Shaping a Minibinder for an Anti-Sigma Factor Antagonist

Our starting design is a 78-residue minibinder that lays its strands against the helices of the target, an anti-sigma factor antagonist from Bacillales. Every structure and every effect on binding here comes from computation, not experiment.

Target: MNLDVKTETLANEMKMFVSGEIDTYTAPQLKEALMPLAGKPGATVTVDLGGVDYIDSTGLGIFVGALKAADQNNGTLRLVSLNERVQRLFSITGLDEVIDIEERRESAGK

Starting binder: QRIVRWRFRGVTIVERTLRVPLVRGRIVEATVKGVLRRSGRIAFFLAVDSEDPDVEFSPEARRAIEEARDEVRDELRQ

The predicted pose of the binder on its target:
Amino acid sequence: MNLDVKTETLANEMKMFVSGEIDTYTAPQLKEALMPLAGKPGATVTVDLGGVDYIDSTGLGIFVGALKAADQNNGTLRLVSLNERVQRLFSITGLDEVIDIEERRESAGK
Amino acid sequence: QRIVRWRFRGVTIVERTLRVPLVRGRIVEATVKGVLRRSGRIAFFLAVDSEDPDVEFSPEARRAIEEARDEVRDELRQ
């Protein structure tokens, strides 16, 4: 499976756009892109998952590692634009209790 | 093979990393992660660090992962 990652940096704010599927096959690519951002002192990292239709437990592990790095470096990690299926995986593992997550809005009232 | 414990926003996470054999004999690094939620419930998941996405655990690896899960649970309950 393919994964596309694009990063934008403005001052101390970093935004990463991810599209494709996050699984054991693509997770190394995500990790190599994300961990340097999360490890930067004081960085605010936002990961836009709007193009992600699937994530497995290995992918969840990448975001846990990034959260830990951000916490250790007095930064923050936030995930945005998750679809309902991906959001559910974070919810059933309890990771939505520690990672700031904003689900994708399709319309008012949904 | 190590165990890592950290706490964030009232949630405790414990991680146990193993090197385990796949059915074809290749050794991969697998991490059992346990999340002690604020409710007191524990969720587990497995992250695999493999250069090859074809991950099929040997019986030996499955037993080691199960034992690691028990160790993670015990650590979370301390």

Binder W6, F8 and V11 cover a patch formed by target L67, K68, D71 and V98. Binder R9 pairs with target D100, and binder R37 and R38 with target E97. On the binder's fourth strand, F45 nestles among target S57, L60, T93 and L95, while the backbone bonds to target S57 and T58. Each mutant carries swaps in the parent sequence, the best binder so far.

Q: Would F8L with L46F tighten or loosen the grip on the target?

A: Neither, the prediction says, so the parent sequence stays. Binder L8 keeps target L67 and D71 but loses V98, while binder W6 picks up target V64, perhaps compensating. Position 46 bonds to target S57 through its backbone, which phenylalanine also supplies.

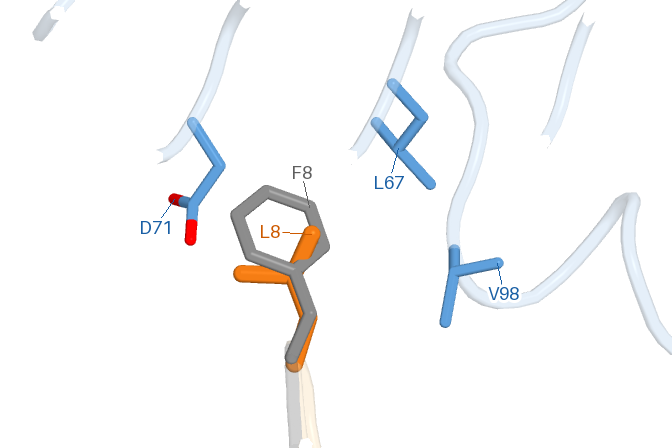
F8L, with the old side chain gray, the new one orange, and target L67, D71 and V98 blue. These views use one predicted model apiece and draw its polar contacts as dashes; the description keeps to bonds found in a majority of the models.

Q: What happens to affinity when R37P and R38A are introduced?

A: Predicted affinity falls sharply. Both arginines form salt bridges to target E97 in the parent sequence, and the mutant cannot be placed reliably. Lost charge may be responsible, and proline may also distort the strand.

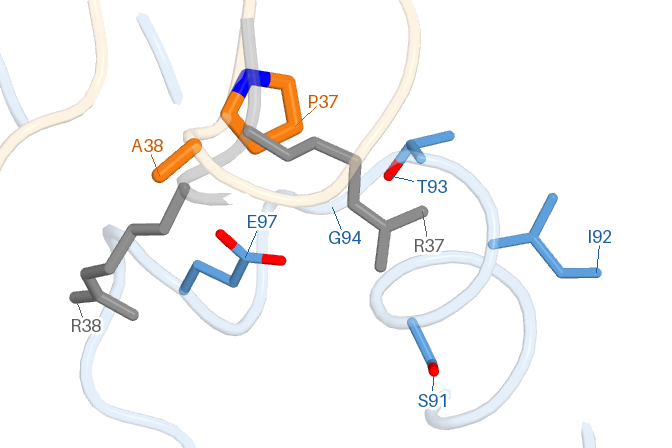
R37P and R38A near target S91, G94 and E97.

Q: How do R37P and A43V affect recognition of the target?

A: Modelled recognition suffers badly, with no dependable binding arrangement. Binder R37 is gone again, and a branched valine replaces the small alanine against target T93. Either swap could do the harm.

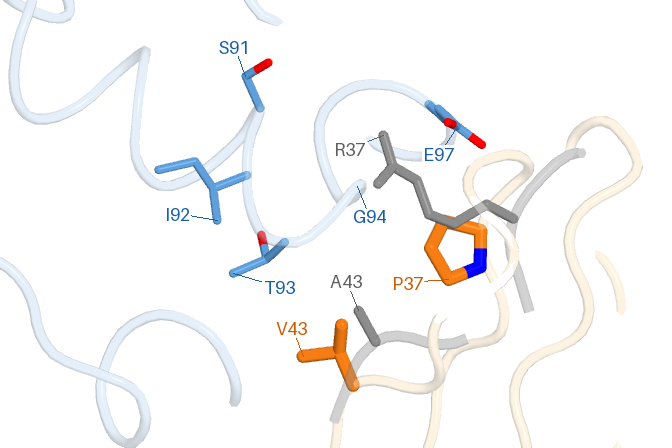
R37P and A43V near target S91, T93 and E97.

Q: Is R37A expected to keep, gain or lose binding?

A: It is expected to lose a great deal, and its placement becomes uncertain. This isolates binder R37, which bonds to the backbone of target S91, rests on G94 and pairs with E97. Alanine presumably lacks the reach and charge for that work.

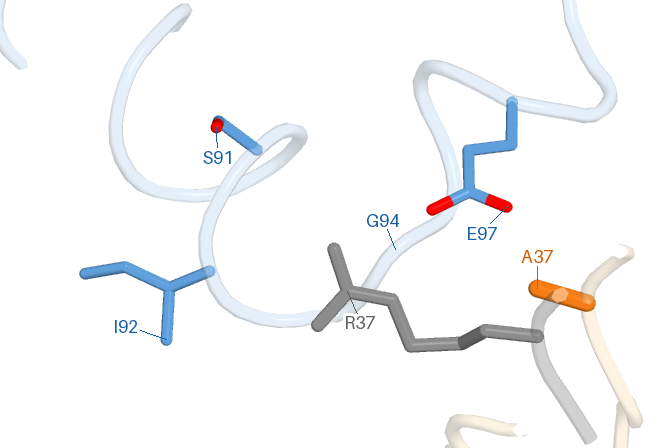
R37A beside target S91, I92, G94 and E97.

Q: Is binding gained or reduced with L46F and P53D?

A: Reduced, by the computation. Binder F46 keeps the backbone bond to target S57, and binder A47 now meets target T58, but D53 gives up proline's contact with target Y25. Since L46F appears in an earlier neutral mutant, suspicion falls on P53D.

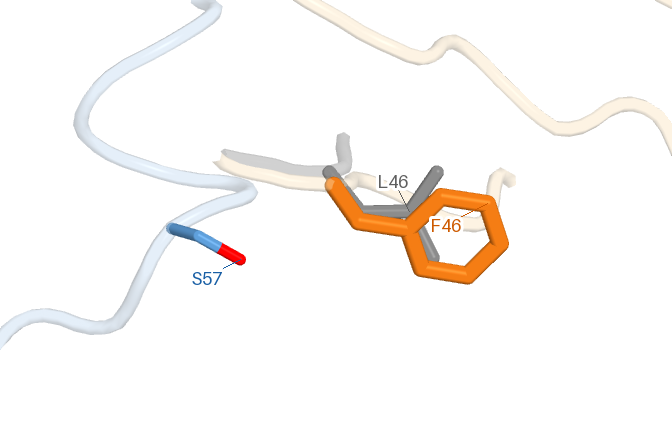
L46F beside target S57.

Q: Is the R9V, V11T mutant a stronger or weaker binder than the parent sequence?

A: A far weaker one is predicted, without a trustworthy fit. Valine cannot reproduce binder R9's salt bridge to target D100, and threonine puts a hydroxyl where binder V11 meets the nonpolar target V98. We cannot separate their effects.

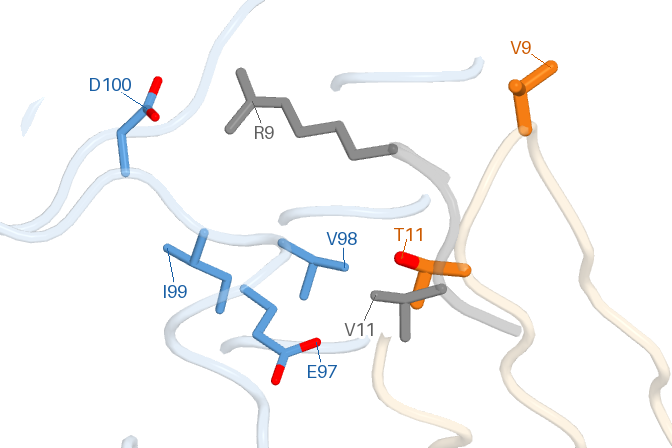
R9V and V11T, overlaid on the parent sequence's pose, near target E97, V98 and D100.

Q: Would D52E with P53R tighten or loosen the grip?

A: Tighten it, in the model, and both swaps enter the parent sequence. Binder E52 gains a backbone hydrogen bond to target T24, where D52 has no lasting contact, and R53 takes over the packing on target Y25. Arginine lies well against aromatic rings, and removing proline may free the loop, but the credit belongs to the pair.

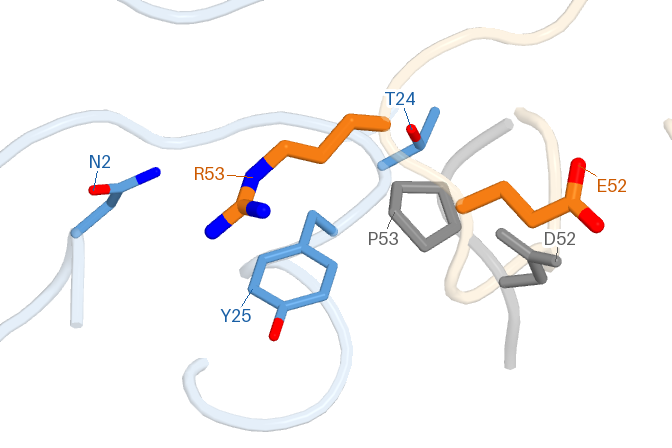
D52E and P53R near target T24 and Y25.

Q: What happens to affinity with W6Q and R38K?

A: Computed affinity falls steeply, and no convincing complex emerges. Glutamine removes the ring lying on target L67 and K68. Lysine keeps the charge near target E97 but has less capacity for hydrogen bonding than arginine. Both changes may contribute.

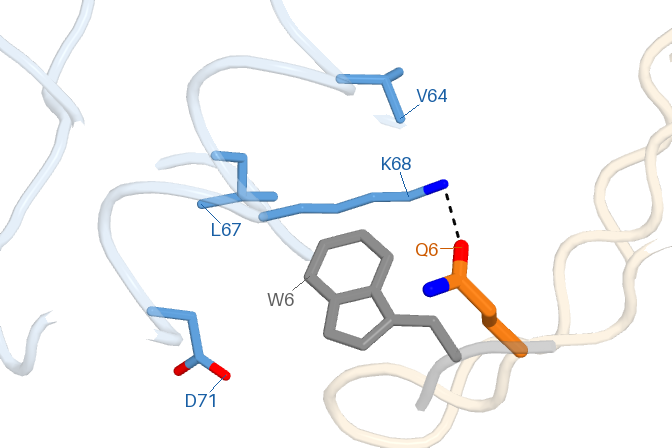
W6Q near target V64, L67, K68 and D71.

Q: What does A43L do to recognition?

A: Predicted recognition suffers greatly. Binder A43 sits against target T93, whereas the leucine mutant finds no clear docking position. Together with the valine mutant, this suggests there is little room here.

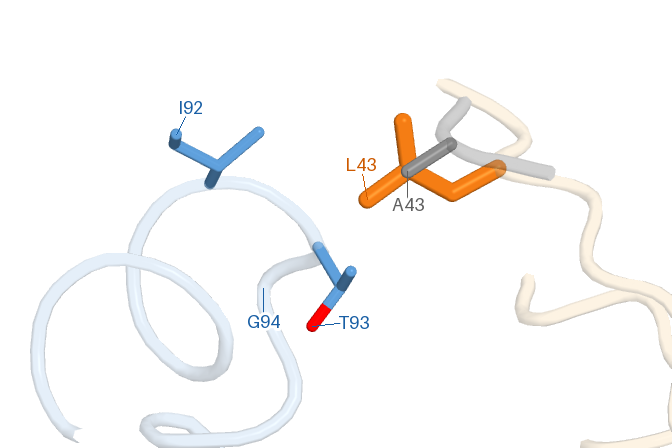
A43L beside target I92, T93 and G94.

Q: Should we expect E51G to keep, gain or lose binding?

A: We expect a gain, and the swap is carried forward. Binder E51 only grazes target T24, Y25 and P28, while G51 makes a backbone-to-backbone hydrogen bond with T24. Glycine's flexibility probably lets the loop turn to meet it.

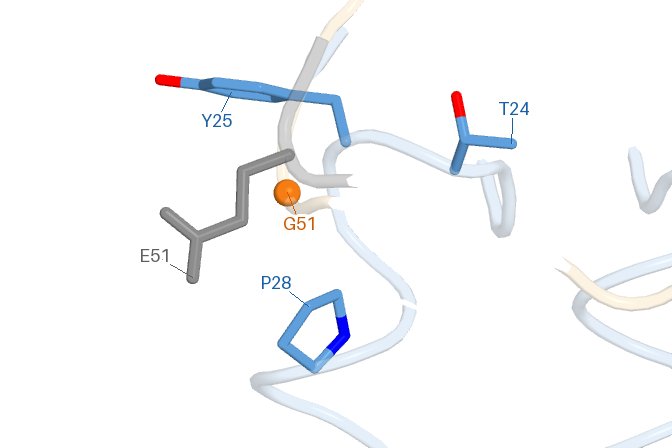
E51G near target T24, Y25 and P28.

Q: Is binding gained or reduced with W6K?

A: Greatly reduced, in the prediction. Lysine forms a salt bridge with target D71 but abandons the packing on target L67 and K68. Binder R9 also loses its hold on target V98, and binder R37 its packing on target E97. A charge pair apparently cannot replace a broad aromatic face here.

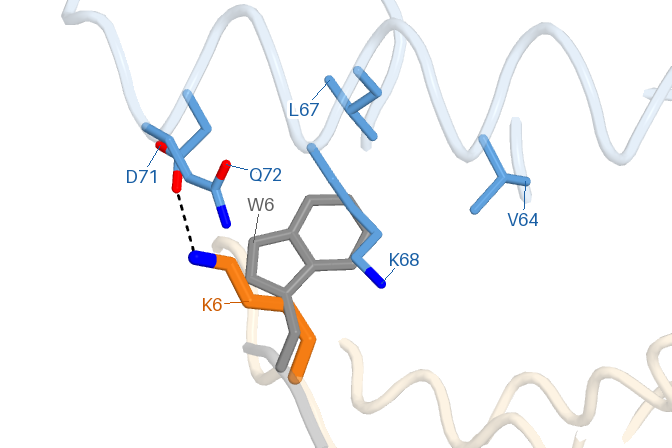
W6K near target L67, K68 and D71.

Q: Do E52D and R53D make a stronger binder or a weaker one?

A: A weaker one, as modelled. The backbone bond to target T24 and the packing on target Y25 both survive, so the contacts do not explain it. Still, both mutants with aspartate at binder position 53 fall behind, hinting that it suits the site poorly.

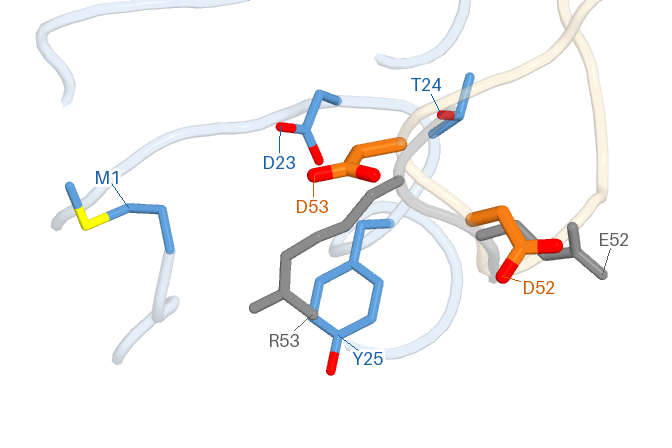
E52D and R53D near target D23, T24 and Y25.

Q: Would W6F with F8R tighten or loosen the grip?

A: The predicted grip tightens, and the parent sequence takes both. Binder F6 keeps a ring on target L67 and K68 and also reaches D71. Binder R8 still lies against target L67 and V98, adding a salt bridge to D71 and a hydrogen bond to the V98 backbone. Binder V11 gains target E97, while binder R9 lets go of target V98. Arginine's nonpolar stem and charged tip seem to suit this mixed surface, though neither swap is tested alone.

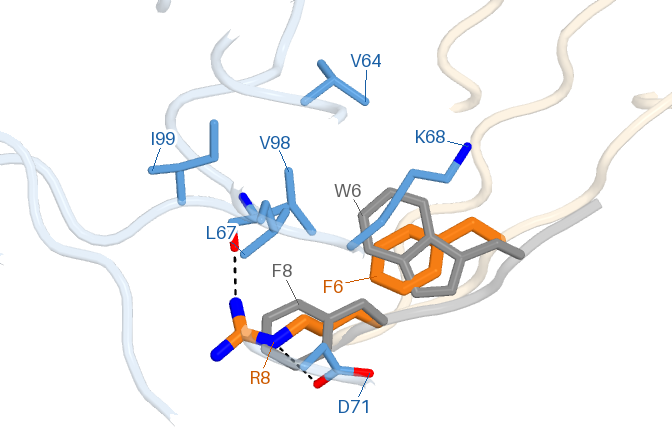
W6F and F8R near target L67, K68, D71 and V98.

Q: What happens to affinity when V4E is introduced?

A: Computed affinity holds about steady, and the swap is not kept. Binder V4 merely brushes target K68, whereas E4 forms a salt bridge with it. The cost of drawing charges away from water may cancel the benefit.

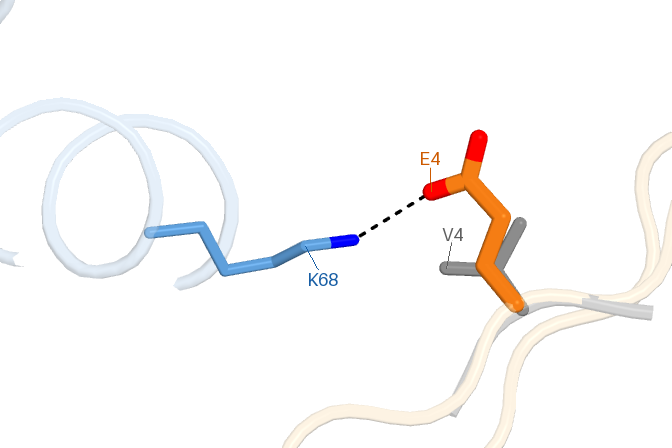
V4E beside target K68.

Q: How does V4E with D54N affect recognition?

A: Modelled recognition looks essentially the same, leaving the parent sequence in place. The bridge to target K68 returns, and binder position 54 has no stable target contact as either residue.

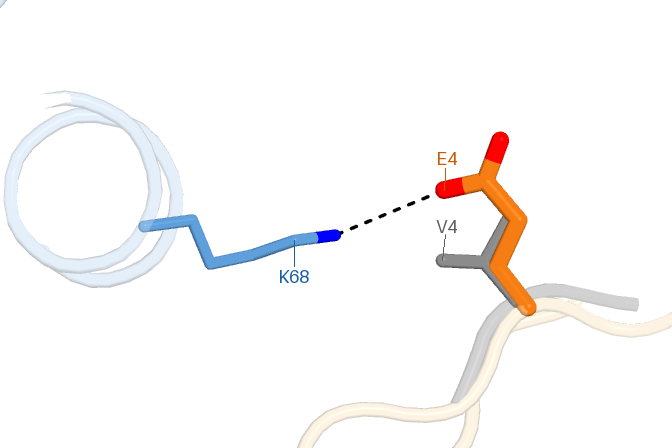
V4E, from the mutant with D54N, beside target K68.

Q: Is V4E with S58T likely to keep, gain or lose binding?

A: It is predicted to keep it, and neither swap is adopted. Binder E4 again pairs with target K68, while neither serine nor threonine at binder position 58 steadily engages the target.

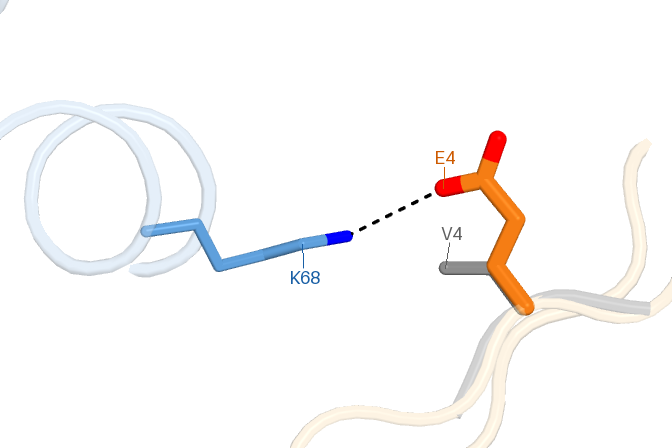
V4E, from the mutant with S58T, beside target K68.

The best design overall carries W6F, F8R, E51G, D52E and P53R. It is predicted to bind far better than the start, with a confidently modelled interface.

Final binder: QRIVRFRRRGVTIVERTLRVPLVRGRIVEATVKGVLRRSGRIAFFLAVDSGERDVEFSPEARRAIEEARDEVRDELRQ

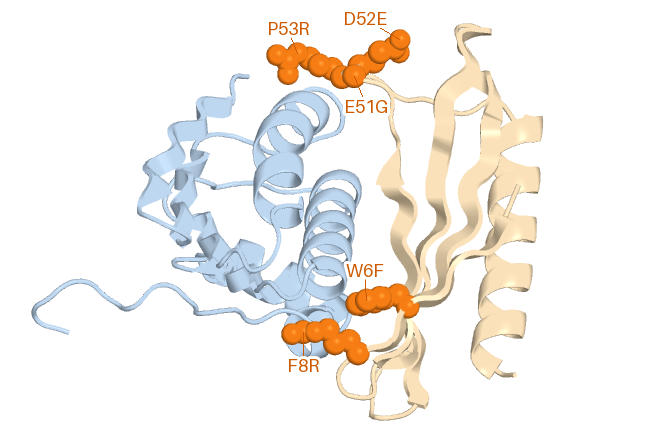
The final complex, with the target pale blue, the binder pale orange, and side chains that differ from the start as orange spheres.

So what does this target want? The predictions favor an aromatic ring at binder position 6 against target L67 and K68, accompanied by arginine at 8 reaching target D71 and V98. They favor keeping binder R37 beside target E97 and a small residue at 43 against target T93. Binder R9, V11 and R38 look worth retaining, though they change only in combinations, and F45 makes broad contact but is untested. Near target T24 and Y25, the preferred binder loop has glycine at 51, with glutamate and arginine following.

The predictions discourage shortening binder R37, enlarging A43, trading the ring at 6 for a polar side chain, and probably placing aspartate at 53. An added salt bridge from position 4 to target K68 brings no clear predicted gain.